Mutating a nanobody against a GntR family regulator

The target is a GntR family transcriptional regulator from Actinomycetes, possibly a single domain of it.

Target sequence: MHERVAAAVRRAVASGELVRGSRLPTARELADRFGVNTNTVLRGYRQLSGEGLIELRRGRGAVVVGEADLARLNRLVDELLAEAARVGMSRGELVALLTRRS

Starting nanobody, numbered sequentially along the chain: QVQLQESGGGLVQPGGSLRLSCSASGSISSFNGMGWYRQALGKQRELVANIFNGGLKLYIDSVKGRFTISRDNAKNMVYLQMNSLKPEDTAVYFCNAARYDEDDDDTSTDYWGQGTQVTVSS

Structure prediction before any mutation:
Amino acid sequence: MHERVAAAVRRAVASGELVRGSRLPTARELADRFGVNTNTVLRGYRQLSGEGLIELRRGRGAVVVGEADLARLNRLVDELLAEAARVGMSRGELVALLTRRS
Amino acid sequence: QVQLQESGGGLVQPGGSLRLSCSASGSISSFNGMGWYRQALGKQRELVANIFNGGLKLYIDSVKGRFTISRDNAKNMVYLQMNSLKPEDTAVYFCNAARYDEDDDDTSTDYWGQGTQVTVSS
């Protein structure tokens, strides 16, 4: 569910429906409308904030601060980190690999 | 008191399209969100799509990619464009507007239209 929230916001930014400065609803507003736990929405918002796409605003929702290109890059990095963990590659090993290929 | 009036329902063949409209008697910018619900015969009313004051749009999975919600703040109108309609989309469609209380209890004040019938049948 939190991935569904994050995906919707990313898609809206990529399409231009949301731009830098656009406001998102509070986690409670979104959770109530879709019948999900507020913490589920907050997890999605925290993921987007970690990617640099949004900035969390205490009690007032979130604001778009990043661009679609950076959000896409950050998502690809997250996928790479997850795959490295699946195959038992340490963070240091991953950094060494990236350094060799650059 | 806010009045919502739906229009645009009707009978359409599978694969067809309809555009629902909802007019509001007051400024729609005063609501936290507006949306569309539907109720099929013998079933509970379910959310279809919602557009929040800041412009974020969310859809239930069964309509994603086929339905598009939009609004025109100057005209106090909300629309639901329904494409690739299926028999399971048959229902009464209701326009909804919501205002959320900042207090602790997470309650909303909801306003409803009277509904417009959409029937998808060959």

All structures and all shifts in binding described here are computed predictions, and none has been checked by experiment.

Round 1 mutates Gly54 to Asp, Gly55 to Asn and Leu58 to Val in CDR2, and Asp106 to Ser in CDR3. The glycines sit at the edge of the target's Leu18, Leu58 packs against its Leu30 and Phe34, and Asp106 pairs with its Arg28. Predicted affinity is much lower, with no reliable pose, so the starting design remains the parent. Shortening a hydrophobic contact, losing a salt bridge and restricting a glycine turn could each contribute.

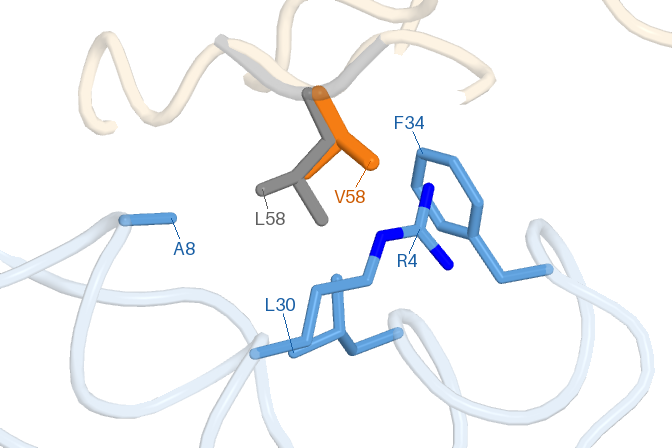
Leu58 to Val, overlaid on the parent's pose near target Leu30 and Phe34, with the old side chain gray, the new one orange and target residues blue. These views use one predicted model apiece and draw its polar contacts as dashes; the text follows the consensus of the predictions, so the two can differ.

Round 2 changes Asn50 to His and Leu58 to Ile, both in CDR2. Asn50 rests against target Arg33, and Leu58 against Leu30 and Phe34. The variant is expected to be a stronger binder and becomes the parent. His50 stays on Arg33, while Ile58 packs against Arg33 and Phe34. The binder's Leu56 now reaches target Leu30, and its Leu47 leaves Phe34. The hydrophobic contacts may simply fit better, though neither mutation can be credited alone.

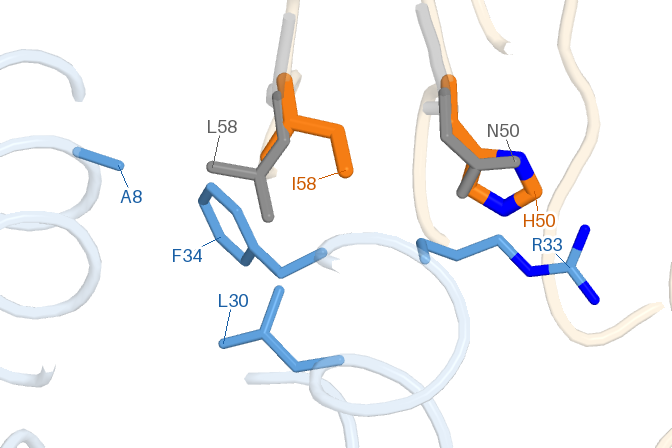
Leu58 to Ile and Asn50 to His, with target Leu30, Arg33 and Phe34.

Round 3 makes Leu56 to Met, Ile58 to Phe, Tyr100 to Leu and Ser108 to Gly. Leu56 covers the target's Val9, Leu18, Pro25 and Leu30, and Ile58 its Arg33 and Phe34. In CDR3, Tyr100 packs on target Glu29 and Asp32 and hydrogen-bonds to Asp32 and Arg33, which Ser108 only grazes. The set is predicted to be severely damaging and is discarded. No credible complex emerges. Leucine cannot make the tyrosine's side-chain hydrogen bonds, and Phe58 may crowd its site.

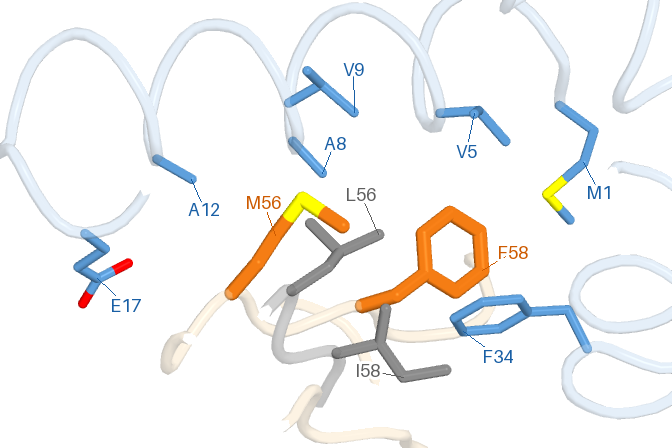
Leu56 to Met and Ile58 to Phe, with target Val9, Ala12 and Phe34.

Round 4 tries Asp105 to Pro and Thr107 to Gly, at CDR3 positions with no lasting target contact. The pair is predicted to be tolerated without a clear gain, and the parent is kept. Pro105 makes a backbone hydrogen bond to target Arg28, while Gly107 stays free. These side chains apparently contribute little.

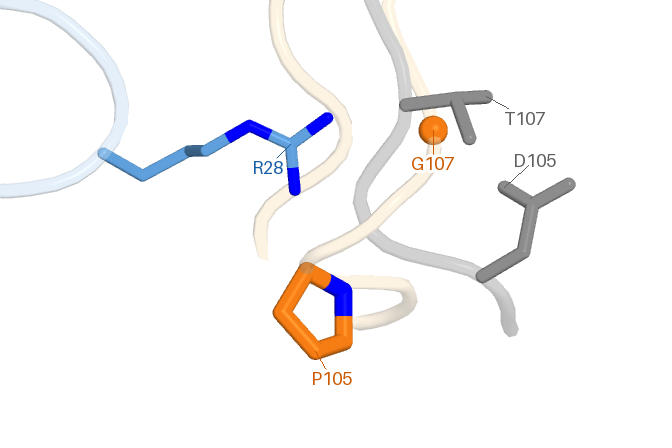
Asp105 to Pro and Thr107 to Gly near target Arg28, with the parent overlaid on the variant's pose.

Round 5 moves to CDR1 with Asn32 to Asp and Gly33 to Ala. Asn32 packs against target Glu29 and hydrogen-bonds to it, whereas Gly33 has no steady partner. Predicted affinity is lower, and the pair is dropped. The binder's new Asp32 puts a negative charge beside Glu29, and Ala33 finds no contact. Trading a hydrogen bond for repulsion plausibly costs something in this setting.

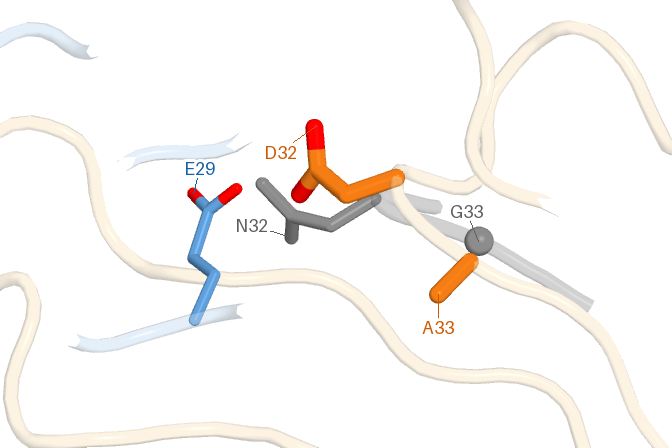
Asn32 to Asp and Gly33 to Ala, with target Glu29.

Round 6 mutates Leu56 to His and Ser108 to Leu. Leu56 lies on the target's patch of Val9, Leu18, Pro25 and Leu30, and Ser108 brushes its Asp32 and Arg33. A far weaker binder is expected, so the parent stands. The variant has no dependable pose. The polarities look mismatched, with a polar ring facing a greasy patch and a greasy side chain facing charges.

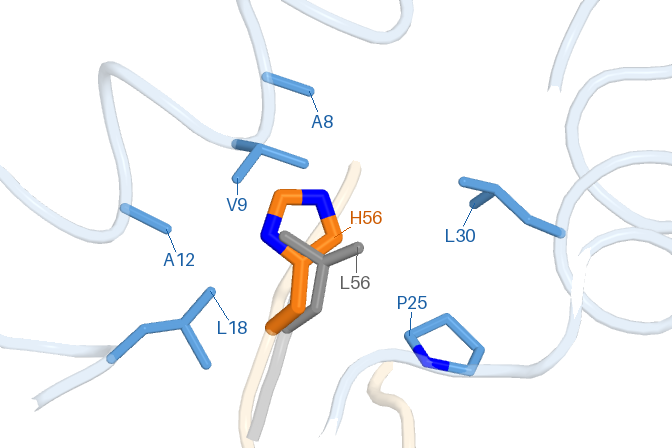
Leu56 to His, overlaid on the parent's pose with target Val9, Leu18, Pro25 and Leu30.

Round 7 makes Leu56 to Phe, Thr107 to Gly and Ser108 to Lys. Leu56 occupies that same patch, Thr107 has no steady contact, and Ser108 is at the fringe of target Asp32 and Arg33. The combination is predicted to be advantageous and becomes the parent. Phe56 keeps the leucine's contacts and extends to the target's Ala8, Ala12 and Leu24. Lys108 packs against target Asp32 and forms a salt bridge with it. The backbones of binder Gly107, Asp101 and Asp104 hydrogen-bond to target Arg28, and binder Lys57 exchanges its salt bridge with Glu17 for a backbone hydrogen bond. Fuller hydrophobic coverage, a matched charge and a better-seated CDR3 may all help.

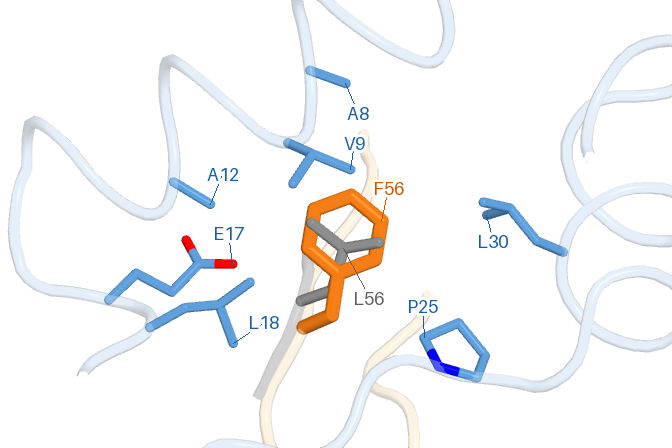
Leu56 to Phe, with target Ala8, Val9, Ala12, Leu18, Pro25 and Leu30.

Round 8 combines Asn32 to Phe, Phe56 to Val, Lys57 to Leu and Asp101 to Tyr. On the target, these residues touch Glu29, the hydrophobic patch, Glu17 and Arg28, respectively. Predicted affinity falls sharply, and nothing is carried forward. No trustworthy pose is found. Valine is probably too small for the patch, and the other mutations put largely nonpolar groups next to charged residues.

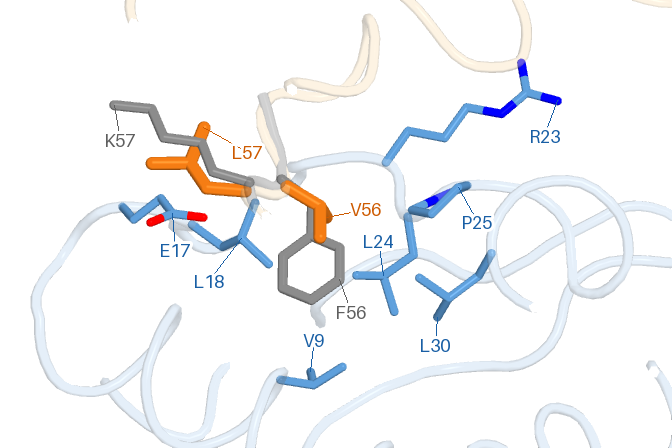
Phe56 to Val and Lys57 to Leu, overlaid on the parent's pose with target Glu17, Leu18, Pro25 and Leu30.

Round 9 makes Asn32 to Asp, Gly33 to Ala and Asp110 to Glu. Asn32 hydrogen-bonds to target Glu29, Gly33 is free, and Asp110 in CDR3 forms a salt bridge with target Arg33. This variant is expected to be a weaker binder and is set aside. Glu110 preserves the bridge and Ala33 just reaches Arg33, but binder Asp32 meets the like charge of Glu29. Lys108 also stops packing against the target's Asp32. The small new contact seemingly does not cover these costs.

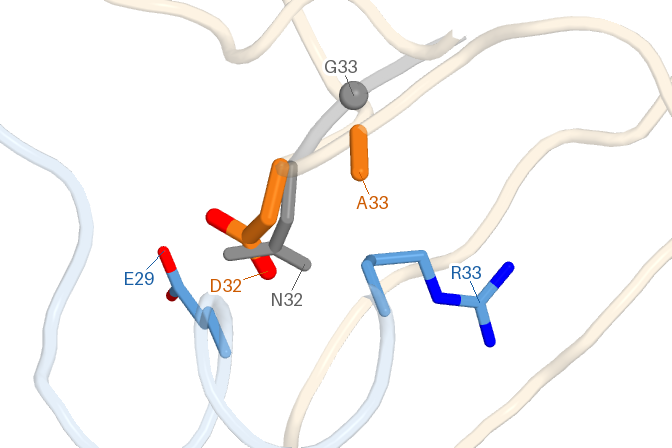
Asn32 to Asp and Gly33 to Ala, with target Glu29 and Arg33.

Round 10 changes Phe52 to Leu and Asp110 to Tyr. Phe52, in CDR2, sits among the target's Pro25, Glu29, Leu30 and Arg33, and Asp110 pairs with Arg33. The mutations are predicted to be highly damaging, leaving the parent in place. The complex cannot be modelled with confidence. Arg33 would lose both an aromatic neighbor and a countercharge, and either could matter.

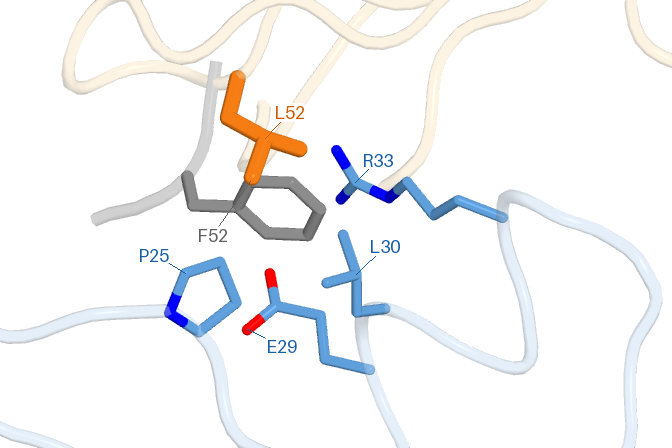
Phe52 to Leu, with target Pro25, Glu29, Leu30 and Arg33.

Round 11 tries Asn32 to Asp, His50 to Asn and Asp105 to Pro. Asn32 bonds to target Glu29, His50 packs on Arg33, and the Asp105 backbone bonds to Arg28. Predicted affinity is essentially unchanged, and the parent is retained. Asn50 and Pro105 keep the old contacts, while binder Asp32 packs against Glu29 despite their like charges. The contacts do not show why that repulsion brings no net penalty here.

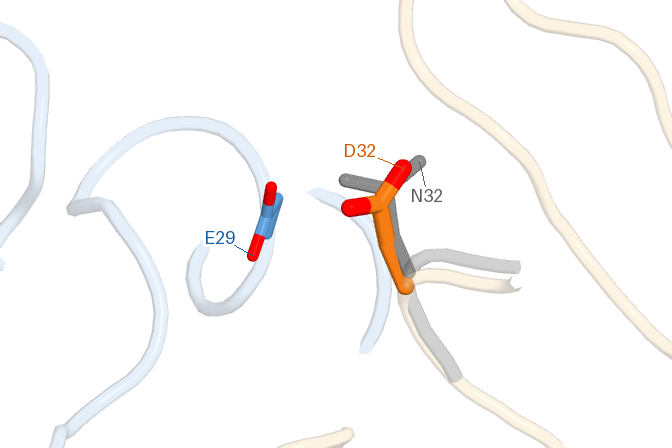
Asn32 to Asp, with target Glu29.

Round 12 mutates Phe56 to Ser and Lys108 to Arg. Phe56 spans the hydrophobic patch, and Lys108 pairs with target Asp32. The variant is expected to be a much weaker binder and is not kept. Its pose is unresolved. Since arginine preserves the charge, the likelier cause is that small, polar serine leaves the patch uncovered.

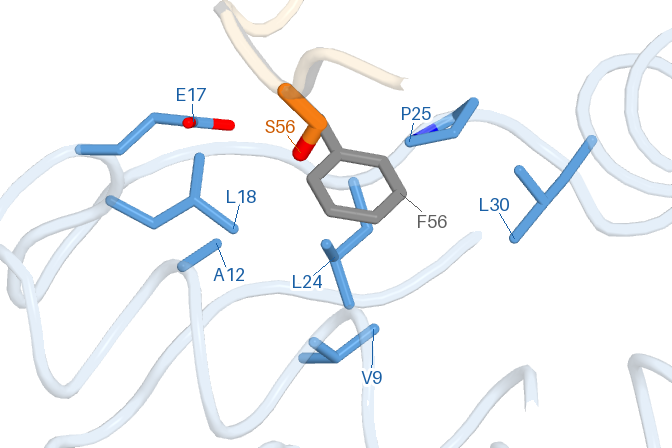
Phe56 to Ser, overlaid on the parent's pose with target Val9, Ala12, Leu18, Leu24, Pro25 and Leu30.

Round 13 makes Phe52 to Thr and Asp104 to Gln. Phe52 packs against target Pro25, Glu29, Leu30 and Arg33, while Asp104 holds Arg28 through its backbone. Predicted affinity is far lower, with no convincing pose, and the parent stays. Glutamine could in principle keep a backbone bond, so suspicion falls mainly on the missing ring.

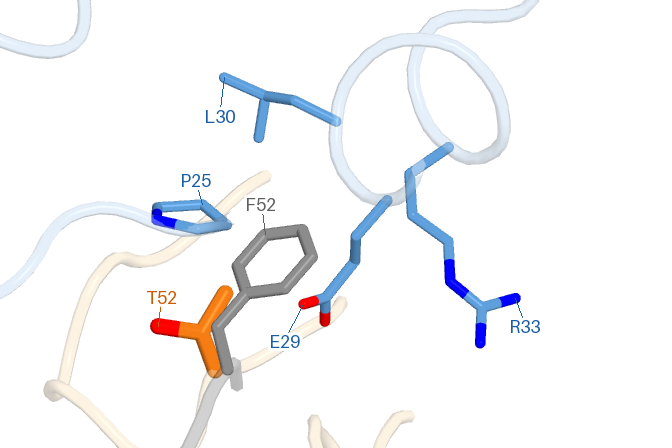
Phe52 to Thr, with target Pro25, Glu29, Leu30 and Arg33.

Round 14 combines Phe56 to Leu, Asp105 to Pro, Lys108 to Ser and Asp110 to Glu. Their target partners are the hydrophobic patch, Arg28, Asp32 and Arg33, in that order. The set is predicted to be very damaging and is dropped. No reliable pose remains. Undoing the Phe56 and Lys108 mutations probably contributes, but earlier designs docked with Leu56 and Ser108, so this does not fully explain the size of the loss.

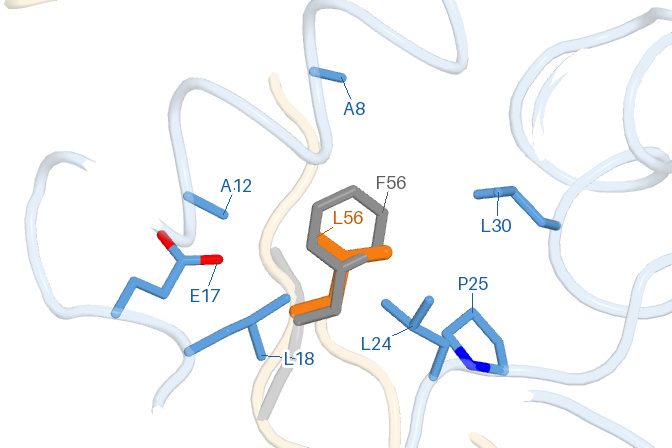
Phe56 to Leu, overlaid on the parent's pose with target Ala8, Ala12, Leu18, Leu24, Pro25 and Leu30.

Round 15 makes Asn32 to Asp, Gly33 to Ala, His50 to Asn and Asp110 to Glu. Asn32 bonds to target Glu29, Gly33 has no steady contact, and His50 and Asp110 both engage target Arg33. Predicted affinity is higher, and this variant becomes the parent. Asn50 hydrogen-bonds to Arg33 as well as packing on it, Ala33 and the framework's Tyr37 pack against it, and Glu110 keeps the salt bridge. Tyr100 loses its hydrogen bond to Arg33, and binder Asp32 still faces Glu29. The only difference from round 9 is Asn50, so in this background asparagine is favored over histidine, perhaps because it lets Arg33 settle more snugly among its neighbors.

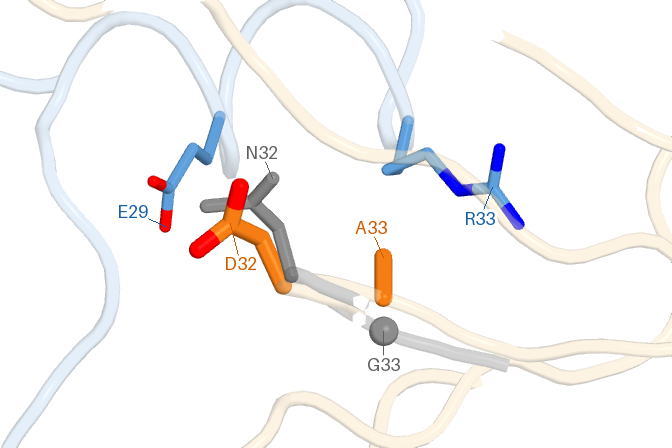
Asn32 to Asp and Gly33 to Ala, with target Glu29 and Arg33.

Round 16 changes the binder's Asp32 to Glu, Gly35 to Leu, Phe52 to Leu and Tyr100 to Ser. Asp32 touches target Glu29, Gly35 in CDR1 grazes Arg33, and Phe52 lies between Pro25 and Arg33. Tyr100 packs along the target's Arg28, Glu29 and Asp32. A much weaker binder is expected, and the parent is unchanged. The variant finds no credible pose. Both aromatic contacts are stripped away, and Leu35 may intrude on Arg33.

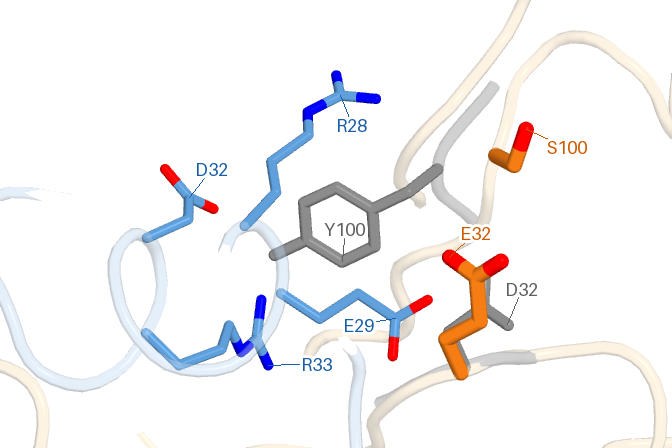
Tyr100 to Ser and binder Asp32 to Glu, overlaid on the parent's pose with target Arg28, Glu29, Asp32 and Arg33.

Round 17 tries Gly35 to Ala, Asn50 to Tyr, Phe56 to Ile and Asn96 to Leu. Gly35 borders target Arg33, Asn50 and CDR3's Asn96 hydrogen-bond to it, and Phe56 covers the hydrophobic patch. The mutations are predicted to be severely damaging and are discarded. The pose is uncertain. Arg33 probably loses polar partners and room, while isoleucine offers the patch less surface.

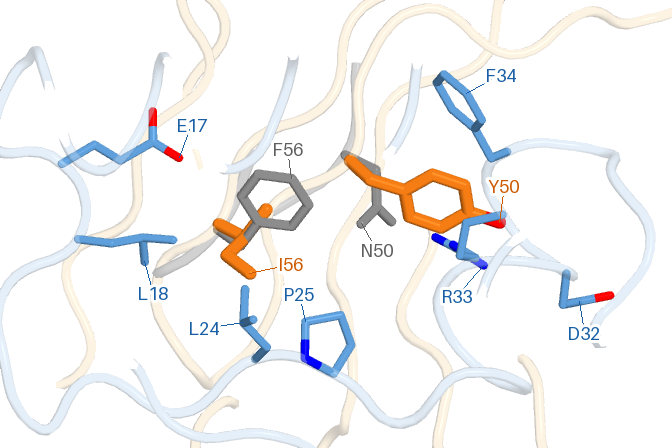
Phe56 to Ile and Asn50 to Tyr, overlaid on the parent's pose with target Leu18, Leu24, Pro25, Arg33 and Phe34.

Round 18 mutates the binder's Asp32 to Arg, Asn50 to Tyr, Phe52 to Leu and Phe56 to Ile. Asp32 lies beside target Glu29, Asn50 bonds to Arg33, and the phenylalanines share Pro25 and Leu30. Predicted affinity drops steeply, with no dependable pose, and the parent holds. Arg32 could complement Glu29, but any benefit seems outweighed by the lost rings or the bulk at position 50.

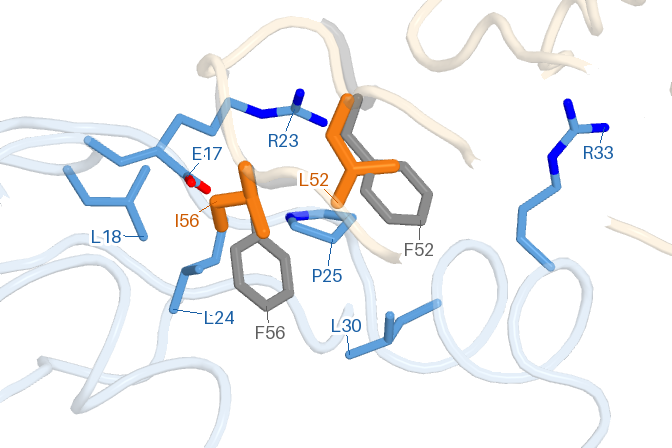
Phe56 to Ile and Phe52 to Leu, overlaid on the parent's pose with target Leu18, Leu24, Pro25, Leu30 and Arg33.

The best design overall comes from round 15. It has a confidently modelled interface and is expected to be a far stronger binder than the starting nanobody. It carries Asn32 to Asp, Gly33 to Ala, Leu56 to Phe, Leu58 to Ile, Thr107 to Gly, Ser108 to Lys and Asp110 to Glu.

Final sequence: QVQLQESGGGLVQPGGSLRLSCSASGSISSFDAMGWYRQALGKQRELVANIFNGGFKIYIDSVKGRFTISRDNAKNMVYLQMNSLKPEDTAVYFCNAARYDEDDDDGKTEYWGQGTQVTVSS

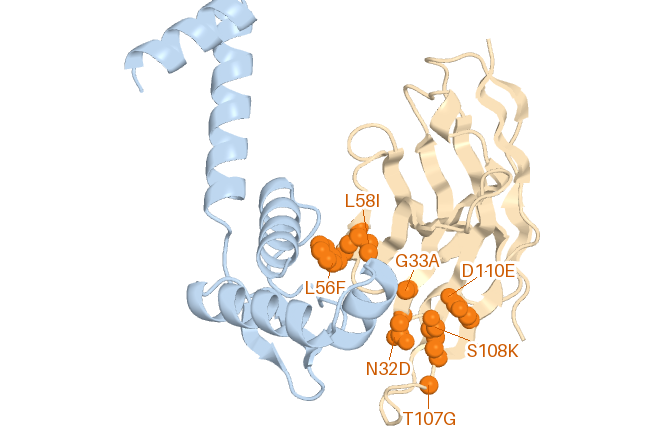
The whole final complex, with the target pale blue, the binder pale orange and side chains that differ from the start as orange spheres.

The predictions favor a hydrophobic CDR2. Phe56 spreads over the target's Ala8, Val9, Ala12, Leu18, Leu24, Pro25 and Leu30, Phe52 reaches from Pro25 to Arg33, and Ile58 covers Leu30 and Phe34. They also favor enclosing target Arg33 with compact hydrogen-bonding side chains at binder positions 50 and 96, Tyr37, a small residue at 33 and an acid at 110. In CDR3, the favored arrangement has Tyr100 and a positive charge at 108 against target Asp32, with backbone bonds to Arg28 that allow some side-chain freedom at 105 and 107. The framework's Asp61 adds a salt bridge to target Arg4.

The predictions argue against smaller or polar residues at 52 and 56, losing Tyr100, removing the acid at 110, and bulky side chains around Arg33, although each of these came with other mutations. The binder's Asp32 is accommodated beside Glu29 only in variants with Asn50 and is never shown to help by itself, so that like-charge contact is not a feature to copy.